# Side-chain swaps in a minibinder against a DUF1828 domain-containing protein

The site on this DUF1828 domain-containing protein from Acidobacteriota posed a mixed chemical problem. Hydrophobic side chains lay beside glutamines, serines and charges of both signs, so a binder had to cover nonpolar surface while finding partners for the polar groups around it.

Target sequence: MSQNFQAGDFLIFQIESGYGLLRILAVDETEDGTIWHLAAYNEMFMDIDSADAAIENFNNLTISYPHLALTNRAFESTQVARMKNEPLENEDLKAFVEWQDNLHRKVSDLSVRLLLGLR

The starting minibinder had 64 residues, with an N-terminal loop and two helices: NEFFEPYGPGATLEEIIDMILDDIAQLLRKLENASGKSRERLIAMIEQYLEDLERVVEAWEAEQ

Folding the sequences together gives this model.
């Protein structure tokens, strides 16, 4: 809403033990609403400054989920803050493209915390 | 409550309100010593929680 989200944005969100990290792969504006395409990183951080530092060397981060498709409600309920933007490479988008080609393109209505089994 | 499915199946609106308030409280404690971009990001997250809280409270009031 007040943040201008776009593809390539790193996002931080709160979990019980600290912070998790996501990356926007695409924002799809459809007639039925916005679909948010994200990747989730495996690493967790004790504070935001540690996450910022890790993003500066983001090639060292490991992907936990290479693609998630969320409803707008699910995205809003993850309560993210926008961080640094970096251009996406074709490799970053591979799982998203595979999802696009799937006949049963599922979109999740669960927040990222619930989808990943985090608290 | 289908409207708040992102917080999990079976959660009551009161439980969701409590979860949101707990999360805001944790962020407010972190905000006490935050500065610079870290402070801006904490504020942005708090604002997202407050927007969700408004929606959940409105739903809870409608059920009373």
């Amino acid at each position: 809403m007040s943040q201008n989200f776009q593809a390539g944005d790193f996002l931080i969100f709160q979990i019980e033990s600290g912070y998790g990290l996501l990356r926007i792969l695409a924002v799809d504006e459809t007639e039925d609403g916005t679909i948010w395409h994200l990747a989730a990183y495996n690493e967790m951080f004790m504070d935001i400054d540690s996450a910022d530092a890790a993003i500066e060397n983001f090639n060292n981060l490991t992907i936990s989920y290479p693609h998630l498709a969320l409803t707008n409600r699910a995205f809003e309920s993850t309560q993210v803050a926008r961080m640094k933007n970096e251009p996406l490479e074709n490799e970053d988008l591979k799982a998203f493209v595979e999802w696009q080609d799937n006949l049963h393109r599922k979109v999740s209505d669960l927040s990222v915390r619930l989808l990943l089994g985090l608290r | 409550n289908e409207f708040f499915e992102p917080y999990g199946p079976g959660a009551t609106l009161e439980e969701i309100i409590d979860m949101i308030l707990d999360d805001i409280a944790q962020l407010l404690r972190k905000l006490e010593n935050a500065s610079g971009k870290s402070r801006e990001r904490l504020i942005a997250m708090i604002e997202q929680y407050l927007e969700d809280l408004e929606r959940v409270v409105e739903a809870w009031e409608a059920e009373q």

Nothing was tested at the bench, and every structure and effect on binding was a model's prediction. Each step was compared with the parent sequence, the best design up to that point.

## Step 1: E2->W, M45->W and Q48->H

Introducing E2->W, M45->W and Q48->H was predicted to lower binding sharply. In the parent, M45 on helix 2 lay against the target's I12, F13, Y19, I48 and A81. Q48 touched target Q79, and E2 made a backbone hydrogen bond to target R73. The variant could not be placed reliably. Tryptophan may have crowded the hydrophobic patch, but no swap was isolated.

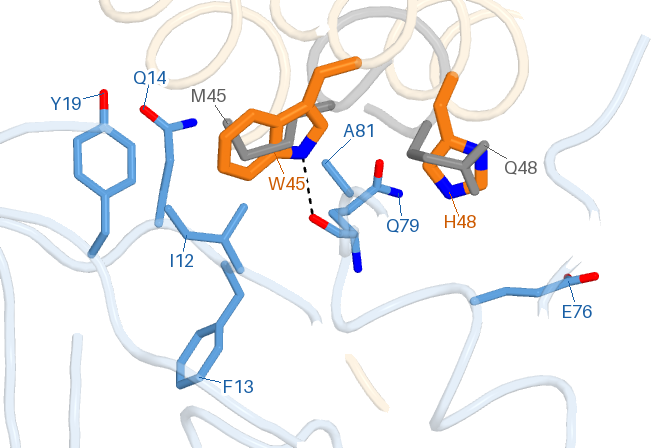
M45->W and Q48->H near target I12, F13, Y19 and Q79, with old side chains gray, new ones orange and target residues blue. The close-ups each come from a single predicted structure, whose polar contacts are dashed; a bond that most other predictions lack is treated as absent in the text.

## Step 2: I16->V

The I16->V variant probably bound more strongly, according to the model, and became the parent sequence. Neither side chain at this helix 1 position kept contact with the target. Elsewhere, binder K30 gained a hydrogen bond to target Y19, and binder E5 settled against target R73, near the like-charged D109. The smaller valine may have adjusted the binder's own packing.

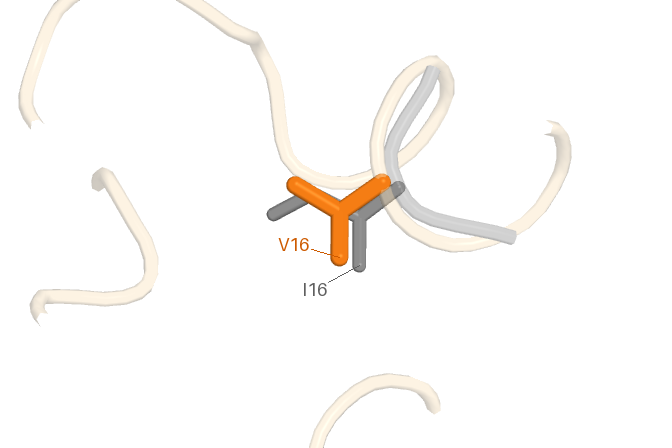
I16->V, with no target residue near enough to draw.

## Step 3: D23->S

Once D23->S was made, the binder was expected to grip far more loosely than the parent. D23 on helix 1 had made a backbone hydrogen bond to target Q14, which serine only grazed. The new contacts of binder E5 and K30 also disappeared. Aspartate may have helped position the helix, since a backbone bond depends only indirectly on the side chain.

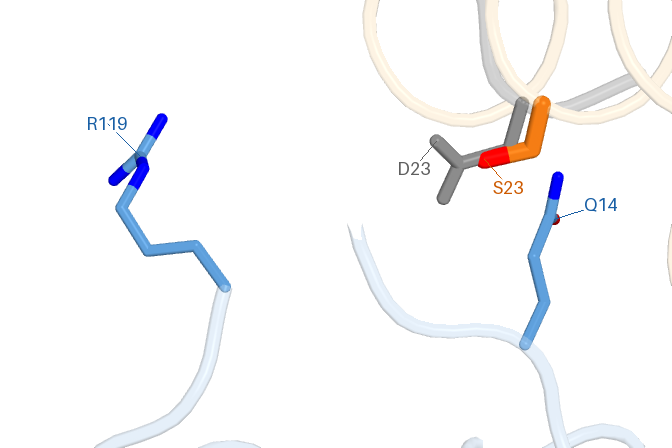
D23->S beside target Q14 and R119.

## Step 4: E5->Y, P6->D and A62->E

Together, E5->Y, P6->D and A62->E gave a looser predicted binder. In the loop, P6 had rested on target R73, A74 and S77 and bonded backbone to backbone with S111. D6 traded this for a different hydrogen bond to target S111 and a salt bridge with R113. Y5 hydrogen-bonded to target R73, while position 62 stayed off the interface. The new polar bonds perhaps could not replace proline's fit and rigidity.

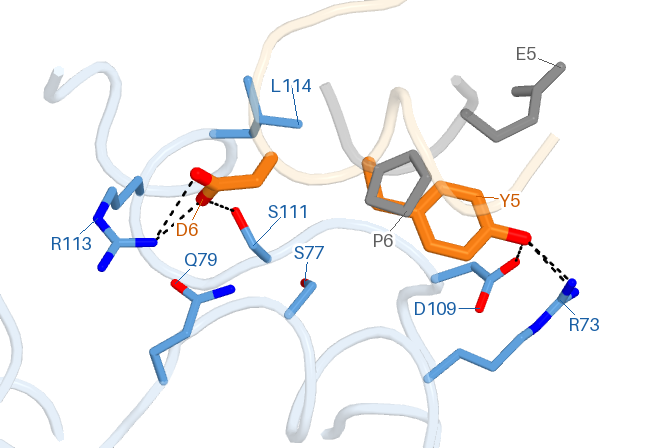
P6->D and E5->Y near target R73, D109, S111 and R113, with the old binder laid onto the new pose.

## Step 5: A59->M

A59->M was computed to be favorable and was carried forward. Neither alanine nor methionine at this helix 2 position engaged the target steadily. Binder E5 gained a salt bridge with target R73, while binder K30 lost its bond to target Y19. These distant changes did not clearly explain the gain.

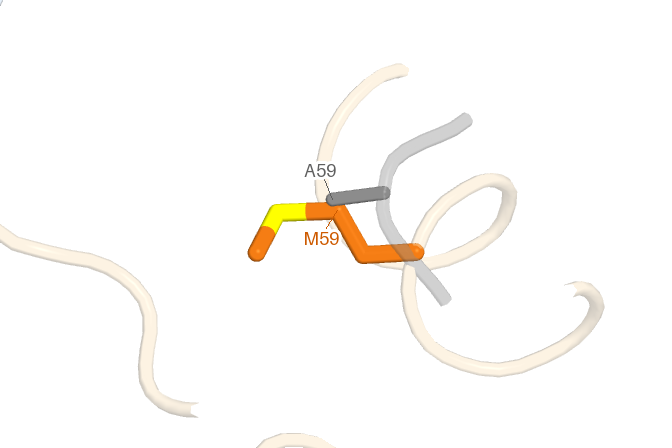
A59->M, with no target residue within drawing range.

## Step 6: E5->K, K30->R and K37->Y

Predicted affinity declined steeply with E5->K, K30->R and K37->Y. In the parent, E5 had paired with target R73, K30 had brushed target Y19 and M46, and K37 had no lasting partner. No dependable pose emerged for the variant. Charge reversal beside the target's arginine was a plausible cause, though this step alone could not establish it.

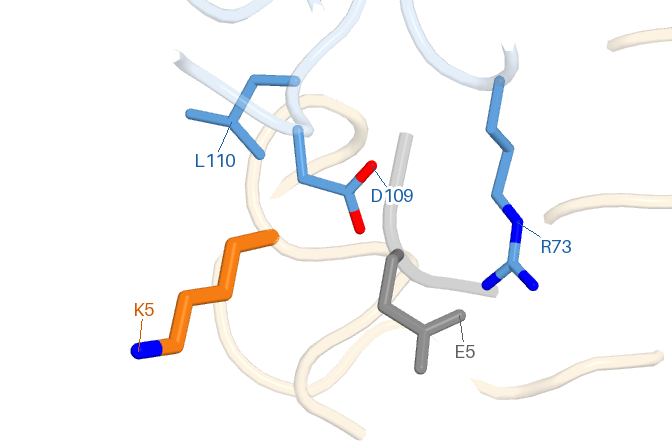
E5->K near target R73, D109 and L110, with the variant laid onto the earlier pose.

## Step 7: E5->K

Introducing E5->K alone was predicted to lower binding greatly. Lysine formed a salt bridge with target D109 in place of glutamate's bridge with R73, and binder D52 lost its hold on target S77. Relieving the repulsion with D109 apparently did not repay those losses. This swap could have sufficed to explain step 6.

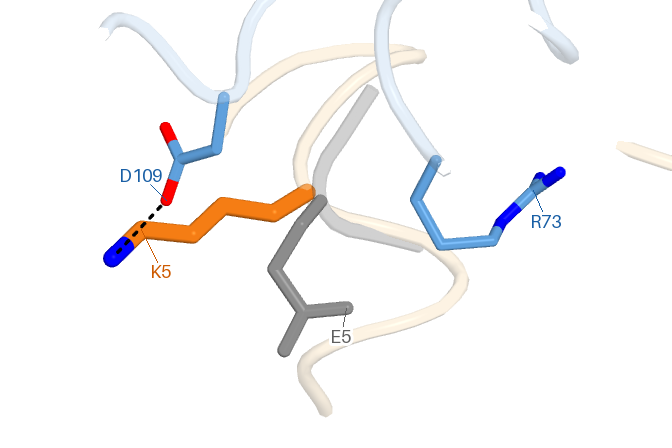
E5->K beside target R73 and D109.

## Step 8: K30->R

The K30->R variant probably bound about as strongly as the parent in the model, and was not kept. Where lysine had hardly reached the target, arginine lay against its Q14, G18 and Y19 and hydrogen-bonded to Q14 and the I15 backbone. Binder Y49 meanwhile lost its bond to target Q14, which may have offset the gains.

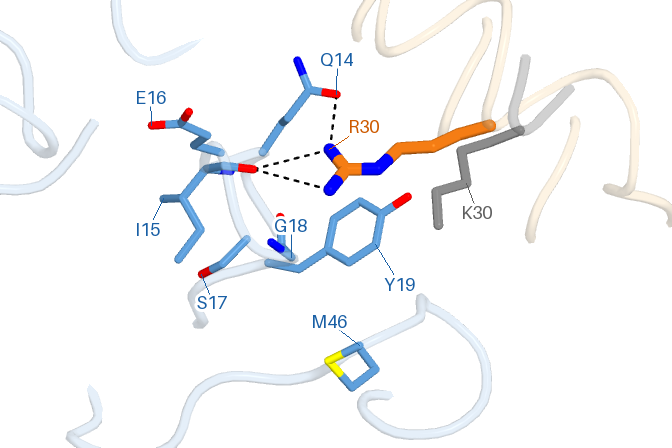
K30->R near target Q14, I15, G18 and Y19.

## Step 9: A11->F, K30->R and G36->P

With A11->F, K30->R and G36->P made, the binder was expected to grip more tightly, and all three were kept. R30 repeated its contacts and added a bond to the target's E16 backbone. Positions 11 and 36 had no steady partners before or after, but binder S35 gained a hydrogen bond to target D49, and binder K37 a salt bridge with target D52. Since K30->R alone had been neutral, the gain likely needed at least one companion swap. Proline may have stiffened the start of helix 2.

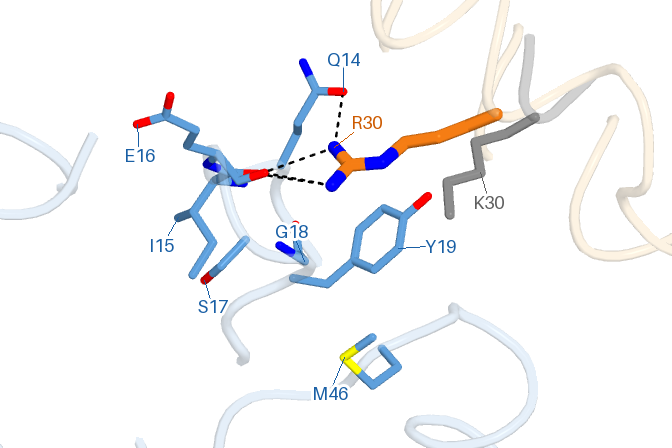
K30->R near target Q14, I15, E16, G18 and Y19.

## Step 10: E5->D, M45->Q and E51->D

The combination of E5->D, M45->Q and E51->D yielded a far looser predicted binder. E5 had lain against target R73 and D109, M45 had covered the hydrophobic patch, and E51 had skimmed target M1. The variant's placement was too uncertain to assign contacts. Burying a polar amide in methionine's place may have been costly, although the shortened acids could also have contributed.

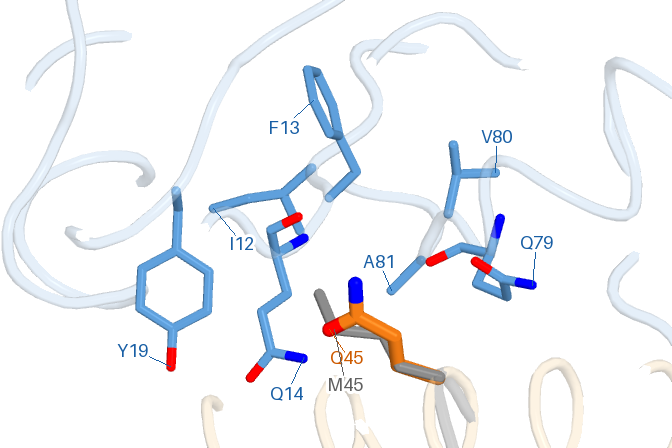
M45->Q near target I12, F13, Y19 and A81, with the variant laid onto the earlier pose.

## Step 11: Y49->Q

Y49->Q was computed to be unfavorable. Tyrosine on helix 2 had leaned on target Q79 and hydrogen-bonded to Q79 and R113. Glutamine still touched and bonded to Q79 but missed R113, and binder K37 lost its bridge with target D52. A broad, rigid ring possibly suited this surface better than a flexible amide.

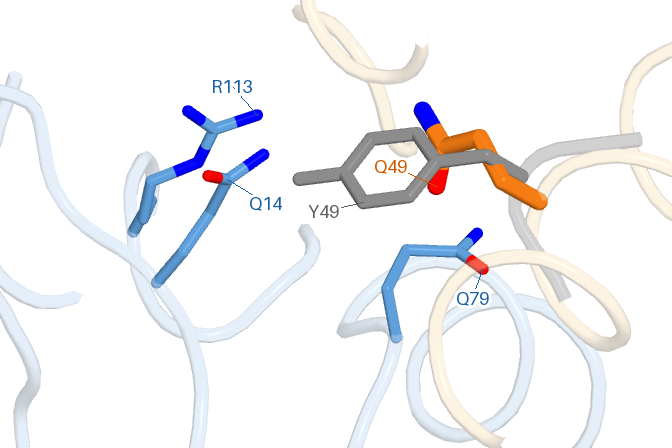
Y49->Q near target Q14, Q79 and R113.

## Step 12: D23->E, S38->A and D52->G

Modelled affinity fell with D23->E, S38->A and D52->G. E23 kept the backbone bond to target Q14 and added another hydrogen bond to it. A38 still touched target I48 but lacked serine's bond to D49. G52 gave up aspartate's bonds to target S77 and Q79, and glycine also tends to destabilize helices. Those losses offered a likely explanation, without separating the swaps.

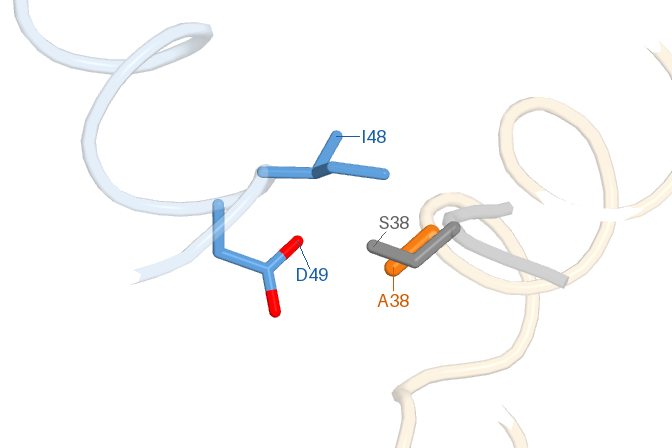
S38->A beside target I48 and D49.

## Step 13: E5->Y, M45->W and Y49->D

Introducing E5->Y, M45->W and Y49->D was predicted to weaken binding severely. W45 spread over the hydrophobic patch, but the pose shifted. Binder D49 lost tyrosine's contacts, Y5 moved to target T71 and V107, and P6 left target R73 and S77. Tryptophan may have fitted only by displacing the binder, though the other swaps could share the blame.

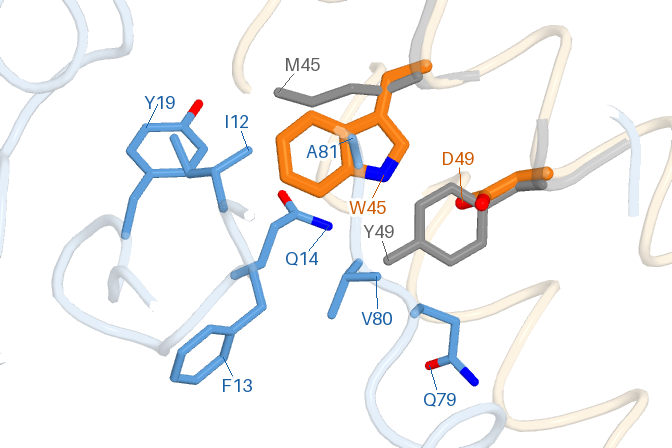
M45->W and Y49->D near target I12, F13, Y19 and Q79, with the old binder laid onto the new pose.

## Step 14: M45->V

The M45->V variant probably bound far less strongly, by the model's estimate. Methionine had reached target I12, F13, Y19 and A81, whereas valine gave no trustworthy pose. This isolated position 45 as important. Short, branched valine likely could not span the patch, and it is also less suited to a helix.

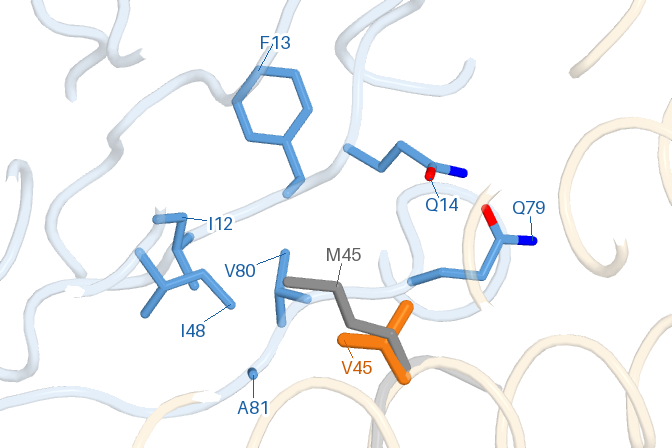
M45->V near target I12, F13, I48 and A81, with the variant laid onto the earlier pose.

## Step 15: F3->Y, K37->Y and Y49->F

Once F3->Y, K37->Y and Y49->F were made, the expected grip tightened, and all three entered the parent sequence. Y37 replaced lysine's salt bridge to target D52 with a hydrogen bond and also covered target I48 and M83, a plausible match for this partly nonpolar, partly acidic surface. F49 stayed against target Q79 without tyrosine's hydrogen bonds, suggesting that the ring mattered more than the hydroxyl. Position 3 remained without a steady partner, while binder D23 gained bonds to target Q14 and R113. No single swap could take the credit.

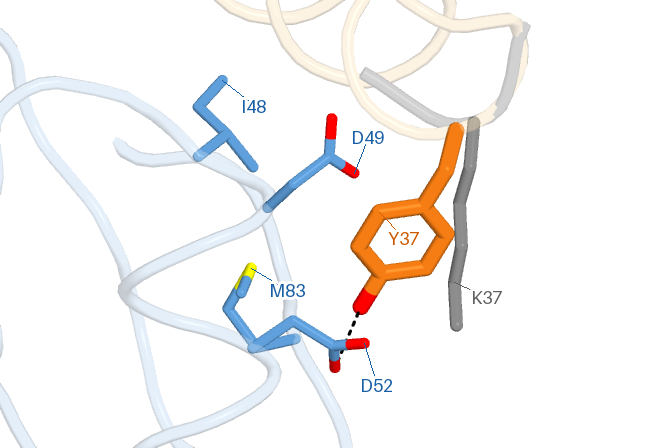
K37->Y near target I48, D49, D52 and M83.

## Step 16: P6->A, Y37->K and S38->A

Combining P6->A, Y37->K and S38->A produced a much looser predicted binder. A6 preserved the backbone bonds to target S111 but lost proline's packing against R73, A74 and S77. K37 made only glancing contact with target D52 and no longer covered I48 or M83, and A38 lost the bond to target D49. Weakening both the loop and helix 2 probably compounded the cost.

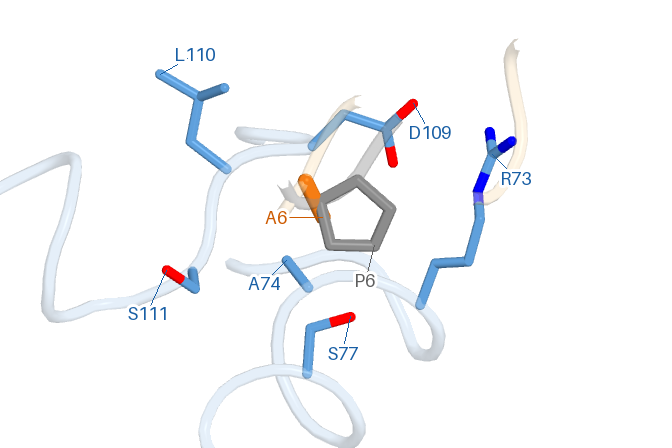
P6->A near target R73, A74, S77 and S111.

## The resulting design

The best design came from step 15 and was predicted to bind far better than the start, with a confidently modelled interface. It carried F3->Y, A11->F, I16->V, K30->R, G36->P, K37->Y, Y49->F and A59->M.

Final sequence: NEYFEPYGPGFTLEEVIDMILDDIAQLLRRLENASPYSRERLIAMIEQFLEDLERVVEMWEAEQ

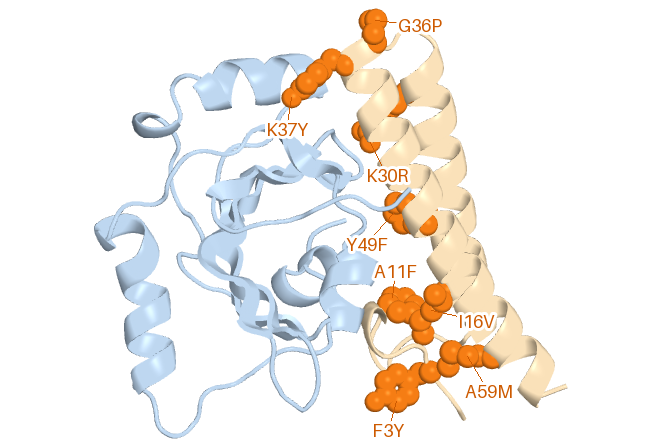
The final complex, with the target pale blue, the binder pale orange and side chains that differ from the start as orange spheres.

## What this target wanted

The predictions favored a long, flexible, nonpolar methionine at binder position 45, over target I12, F13, Y19 and A81. Single swaps also supported aspartate over serine at 23, facing target Q14, glutamate over lysine at 5, and an aromatic ring over glutamine at 49, against target Q79.

Evidence from combined swaps was less direct. It favored P6 against target R73, A74 and S77, Y37 across target I48, D52 and M83, the S38 hydroxyl toward target D49, and binder D52 toward target S77 and Q79. Binder R30 bonded to the target's backbone but brought no gain alone, whereas V16 and M59 helped from outside the interface.

The predictions argued against valine at 45, lysine at 5 and serine at 23 most clearly, and less conclusively against bulky or polar residues at 45 and against stripping the side chains at 6, 38 and 52.